An aspartate sat on a strand of the target, its negative charge next door to a pair of greasy leucines. That target was a PPOX class F420-dependent oxidoreductase from an unclassified Streptomyces, and the binder we followed was a nanobody. Nothing here was measured: the structures were computed, and every outcome reflects how a model rated the predicted interface.

The target's sequence: MAAGRRHRRARTVFLGGGPFDRRNFATVATLNRDGGPQTSVVWIAREGDTVLFSTTAGRQKARNLARDPRVSLTVFDTANPYRSVDIRGTVELLDDPERSLPRTLSQKYLGEDPPAEPEEVLRLIVRVTPRKVTGFSV

The starting nanobody: QVQLVESGGGLVQPGGSLRLSCVASGFTGGDYFMNWFRQAPGKEREFVAGVRARYNTPYYADSVKGRFTVSRDDAKNTVYLQMNSLKPEDTGVYYCKRIDIYTLETLWGQGTQVTVSS

Backbone model:
Amino acid sequence: MAAGRRHRRARTVFLGGGPFDRRNFATVATLNRDGGPQTSVVWIAREGDTVLFSTTAGRQKARNLARDPRVSLTVFDTANPYRSVDIRGTVELLDDPERSLPRTLSQKYLGEDPPAEPEEVLRLIVRVTPRKVTGFSV
Amino acid sequence: QVQLVESGGGLVQPGGSLRLSCVASGFTGGDYFMNWFRQAPGKEREFVAGVRARYNTPYYADSVKGRFTVSRDDAKNTVYLQMNSLKPEDTGVYYCKRIDIYTLETLWGQGTQVTVSS
């Protein structure tokens, strides 16, 4: 496969061995009420053809996604930053009452369980369904 | 003005069944998660089962999968928990919790007692 940006075939890179499978940080963009972008950095896990990240309900990204499910994500490989994947997609918010995703992500990124959170902290799973995927590899 | 009221608890023998109801009042439609939690004496509340109202997509704790079923009656603003094959470890106070998906605000009910003993 020739290196470079590809719209239709980046799913293969995304699904296996790509930047989303390693301990890379993703930048996520959501839309504020006025249409302006909001960005933040998240830990990610892949689930089949989707990407998951965790948020608490009080964060701006959570409020944005509750109102407008459009999302954009980018991740690059810190070992080779010219290897990156960009996703435009839509979000489904899922309840995480057992806080399973923070545990999965903390084990992936830190090798340990996360600190306990008070009962009133509402954790959500953000499931991103890709609609357009762009890759870059040199 | 808004509230959640659980009902349907009681005493039942192991292997029996109960159906709990969570009636929501003061709400005007919308999309939400409705969760059941339970609390045994001296323990923290634990998640049991839930549903996202809009898609009627249920989700379950591993300990109840295959035995409990969540369902809804939108005309009555009610979410049900059908509990089959009950075990003594299912004993506790069962609470419903509503999470409004647009505002992300939560509300708890007052609880209904379920006791499973021979």

Numbering ran straight along each chain, with no antibody scheme, and every swap was in the nanobody. Our aspartate was the target's D95. At the outset, the nanobody's N35 hydrogen-bonded to it, with F33 and Y59 packed alongside. Framework residue F47 lay on the target's P97 and E98, and framework R45 formed a salt bridge with its E119. This design was our first lead.

Round one brought F33V+I99H, and predicted binding was much weaker. F33, in CDR1, had covered the target's L94 and D95, while I99, in CDR3, had rested on its L122. The variant had no reliable pose, so its contacts were unknown. Shrinking one hydrophobic side chain and making the other polar may have cost too much packing.

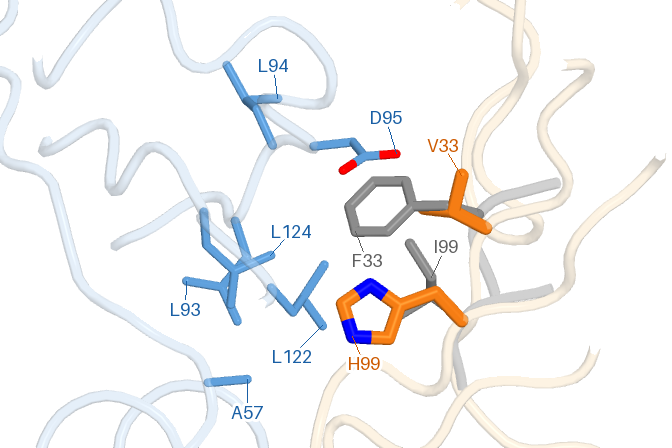
I99H and F33V on the earlier pose near target L94, D95 and L122, with old side chains gray, new ones orange and target residues blue. Each close-up shows one of several predicted models, with close polar atoms joined by dashes; the text goes by what most predictions agree on, which may be fewer bonds.

With F33D+I99T in round two, predicted affinity fell sharply, and the model could not place the nanobody with confidence. Aspartate brought a negative charge toward the target's D95, and threonine offered its L122 less hydrophobic surface. Either could have hurt.

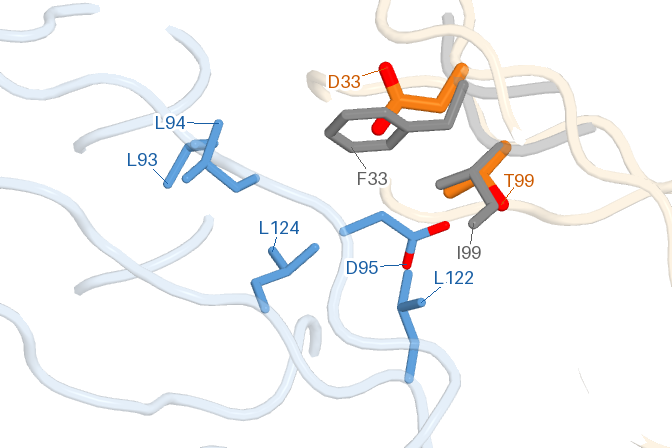
F33D and I99T on the earlier pose, near target D95 and L122.

Round three, R52P+Y102E, gave far lower predicted affinity. R52, in CDR2, had hydrogen-bonded to the backbone of target L93, which proline cannot do. Y102, in CDR3, had leaned on target R67. A glutamate might seem a natural partner for that arginine, but no dependable pose emerged to show a pairing.

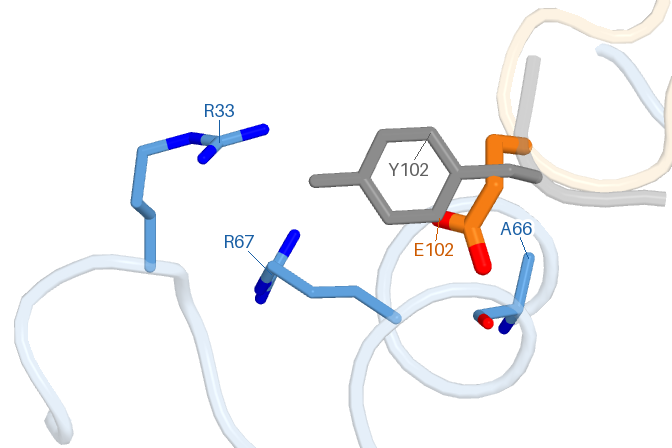
Y102E on the earlier pose, near target A66 and R67.

N35A+Y59L came fourth, and predicted binding was far weaker, with the pose unresolved. N35 in CDR1 and Y59 in CDR2 had both touched the target's D95. Neither new side chain could donate a hydrogen bond, perhaps leaving that carboxylate short of polar company.

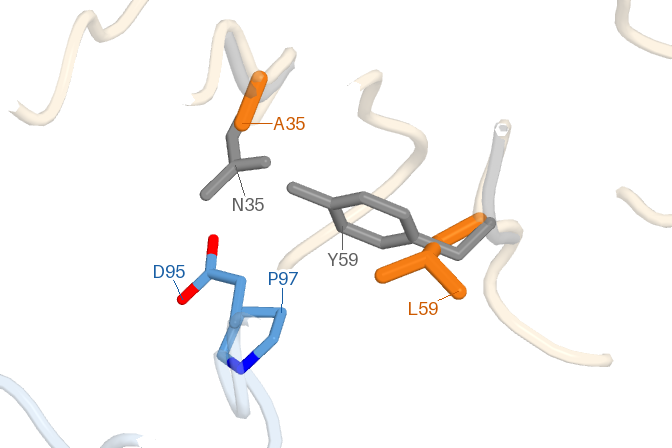
Y59L and N35A on the earlier pose, near target D95 and P97.

In round five, Y55W+I101G made predicted binding stronger. The CDR2 tyrosine had only grazed the target's E92, whereas the broader tryptophan packed against it. Position 101, in CDR3, just brushed target A66 before and after, and the nanobody's R45 added packing on target E119. The larger ring plausibly helped, though the swaps were not tested separately. This became the current lead.

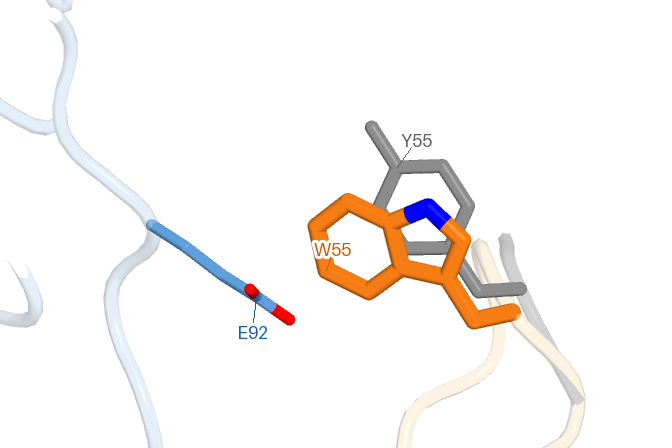
Y55W beside target E92.

Round six combined N35Y+Y59K+I99T+Y102I, and predicted affinity was much lower. In the current lead, N35 and Y59 both hydrogen-bonded to the target's D95, I99 packed on its L122, and Y102 skimmed its A66. Lysine could in principle pair with D95, but a bulky tyrosine at 35 may have crowded the spot. With no credible pose, we could not single out a swap.

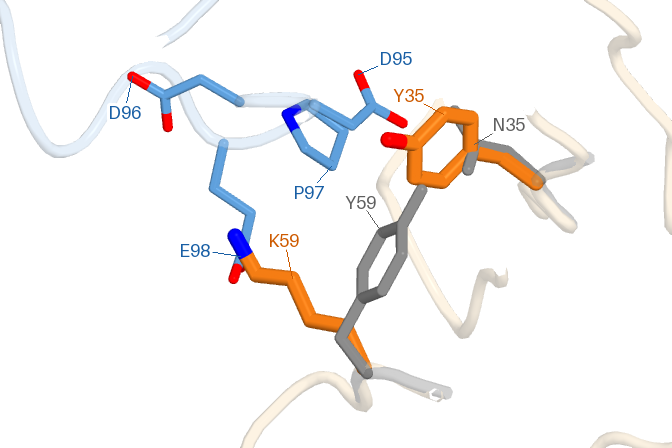
Y59K and N35Y on the earlier pose, near target D95, P97 and E98.

For G29V+G30S, the seventh round, the prediction was far weaker binding and an uncertain pose. Neither CDR1 glycine had kept steady contact with the target, so the contacts offered no explanation.

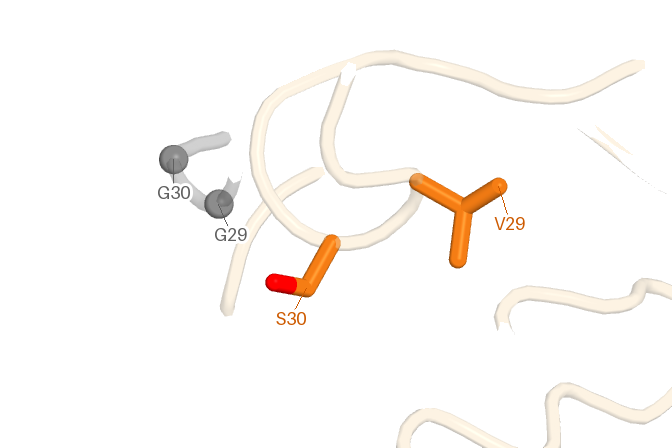
G29V and G30S on the earlier pose, with no target residue close enough to draw.

Round eight tried N35D+R52Y+Y59N+L104H, and predicted affinity dropped a long way. No trustworthy pose remained. The swaps changed all three hydrogen-bond partners of target L93 and D95, and put an acid beside D95. They also set a polar ring where L104, in CDR3, had nestled among the target's A57, A62, A66 and L124, a patch seemingly better suited to leucine.

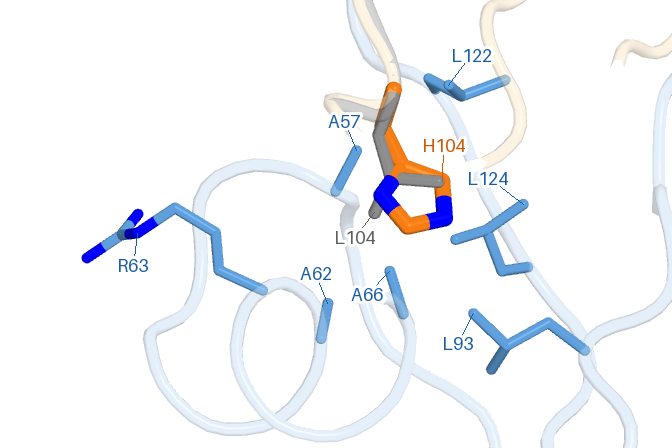
L104H on the earlier pose, among target A57, A62, A66 and L124.

F33T+Y102K, in round nine, left predicted binding much weaker. The ring covering target L94 and D95 was gone, as was the tyrosine skimming target A66. The model settled on no pose, so we learned only that the pair fared poorly in this background.

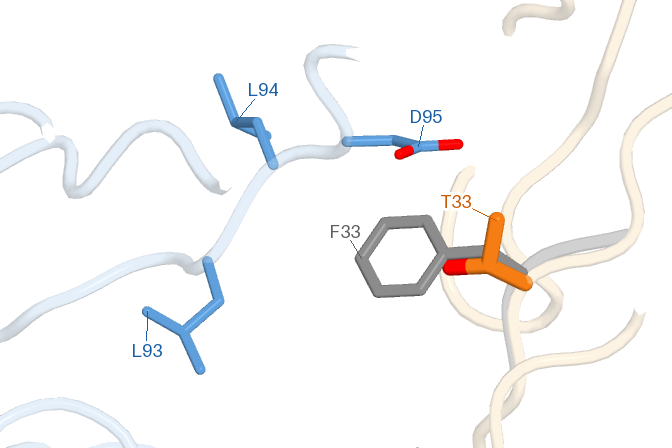
F33T on the earlier pose, near target L94 and D95.

The tenth round was R52L+I99P+G101W+L104F, with far lower predicted affinity and no convincing pose. Leucine could not keep R52's hydrogen bond to target L93, and proline replaced the side chain resting on target L122. Two large rings also arrived near target A66, where they may have lacked room.

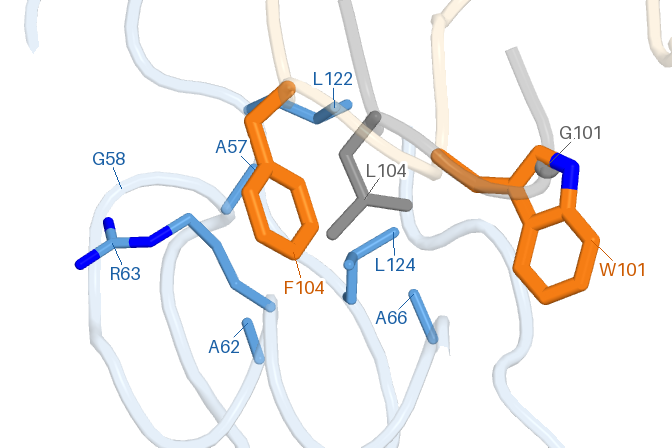
L104F and G101W on the earlier pose, near target A57, A62 and A66.

In round eleven, F33L+L104F weakened predicted binding greatly, and the placement was again unreliable. Both positions stayed hydrophobic, but the side chain over target L94 and D95 shrank while the one facing the target's alanines grew. Shape may have mattered as much as greasiness.

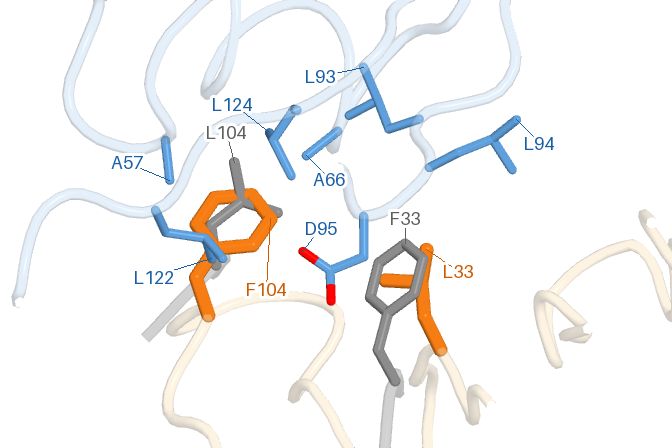
L104F and F33L near target A57, A66, L94 and D95.

Round twelve introduced G101L+Y102K, and predicted affinity was higher. L101 still brushed the target's A66 and now reached its L93, a reasonable neighbor for another leucine. K102, like the tyrosine, only skimmed A66. Elsewhere, the nanobody's R52 gained a salt bridge with target E92, so the benefit may have been partly indirect. Both swaps went into the current lead.

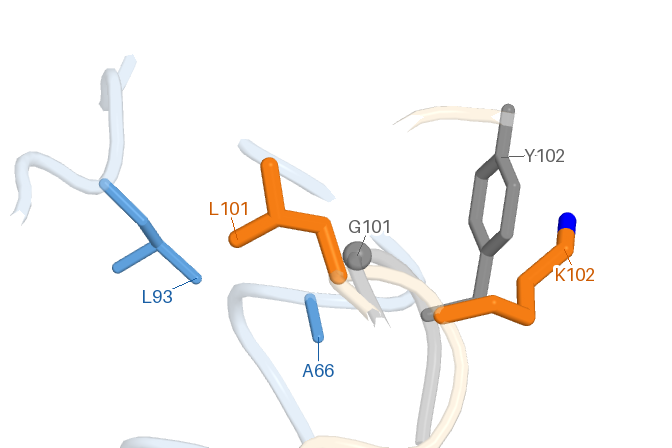
G101L and Y102K beside target A66 and L93.

With I99L+K102Y in round thirteen, predicted binding became much weaker. L99 still packed on the target's L122, and Y102 grazed its R63 instead of A66, but the pose shifted. The nanobody lost the salt bridges from R45 to target E119 and from R52 to target E92, along with Y59's hydrogen bond to target D95. Its F33 gained packing on target L93 and L124, while its E46 came near the like-charged target E98. Earlier leads had tolerated Y102, which cast suspicion on the different branching at 99 without proving it responsible.

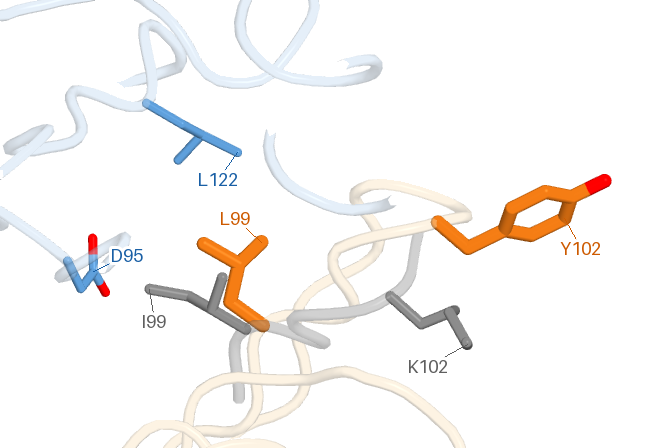
I99L and K102Y, with target D95 and L122.

Round fourteen joined G29V+G30S+F33T+W55K, and predicted binding was stronger. K55 traded packing on the target's E92 for a salt bridge, despite the like charge of target R127 nearby. T33 only grazed target D95, and positions 29 and 30 still made no steady contact. The nanobody's R52 left E92, packed on target L94 and formed a salt bridge with D95, which its I99 now touched too. Lost were N35's hydrogen bond to D95 and L104's contact with target L124.

The three CDR1 swaps had all appeared in failed rounds, so their effect evidently depended on context. Perhaps lysine took over E92 while the smaller threonine let arginine reach D95. All four stayed in the current lead.

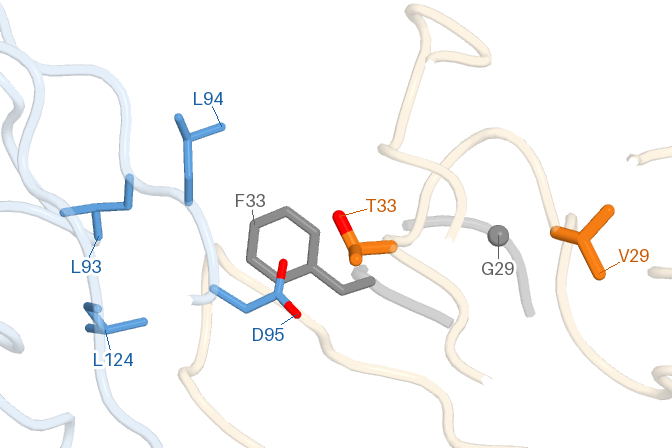
F33T and G29V, with target L93, L94 and D95.

R52K+K55W+L101Y+L104W followed in round fifteen, and predicted affinity was far lower, with no secure pose. Tryptophan at 55, acceptable earlier, could not keep the salt bridge to target E92, and lysine at 52 lacked arginine's broad head for meeting target D95. Bulky rings replaced the leucines packed on target L93 and on the alanine patch, and may have overfilled both places.

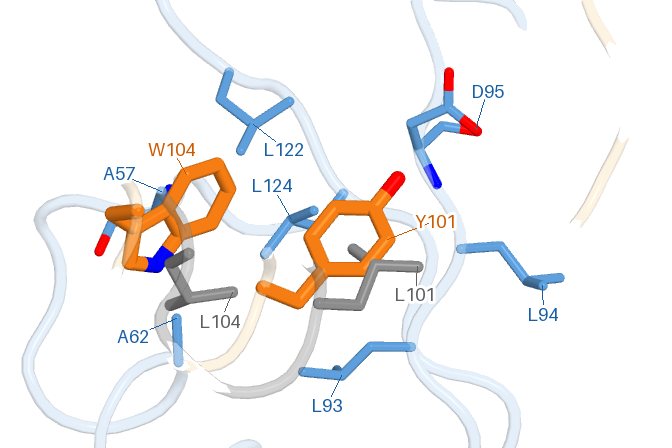
L104W and L101Y on the earlier pose, near target A57, A62 and L93.

The best design overall was the one from round fourteen, carrying G29V+G30S+F33T+Y55K+I101L+Y102K relative to the start. Its interface was modelled with confidence, and its predicted binding was far stronger than the starting nanobody's.

Its sequence: QVQLVESGGGLVQPGGSLRLSCVASGFTVSDYTMNWFRQAPGKEREFVAGVRARKNTPYYADSVKGRFTVSRDDAKNTVYLQMNSLKPEDTGVYYCKRIDLKTLETLWGQGTQVTVSS

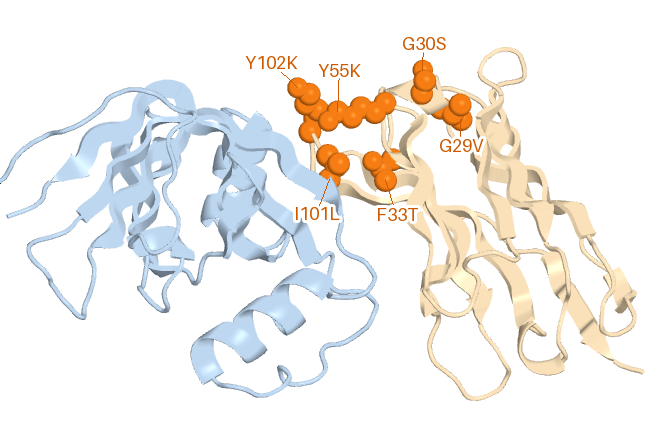
The final complex, target pale blue and nanobody pale orange, with side chains that differ from the start as orange spheres.

So what did this target want? The predictions favored positive charges along its acidic strand: the binder's R52 at D95 and K55 at E92, with Y59 adding a hydrogen bond to D95. Around these, they favored medium-sized aliphatic side chains, with I99 on target L122, L101 on target L93, and L104 against target A57, A62, R63 and A66. The framework helped too, with F47 on target P97 and E98, and E44 against target E119.

The predictions went against variants that put acids near the target's D95, placed rings at binder position 104, or replaced the binder's R52, Y59 or I99. Because swaps always came in groups, those warnings applied to combinations, and a swap that failed in one setting could belong to a better design in another.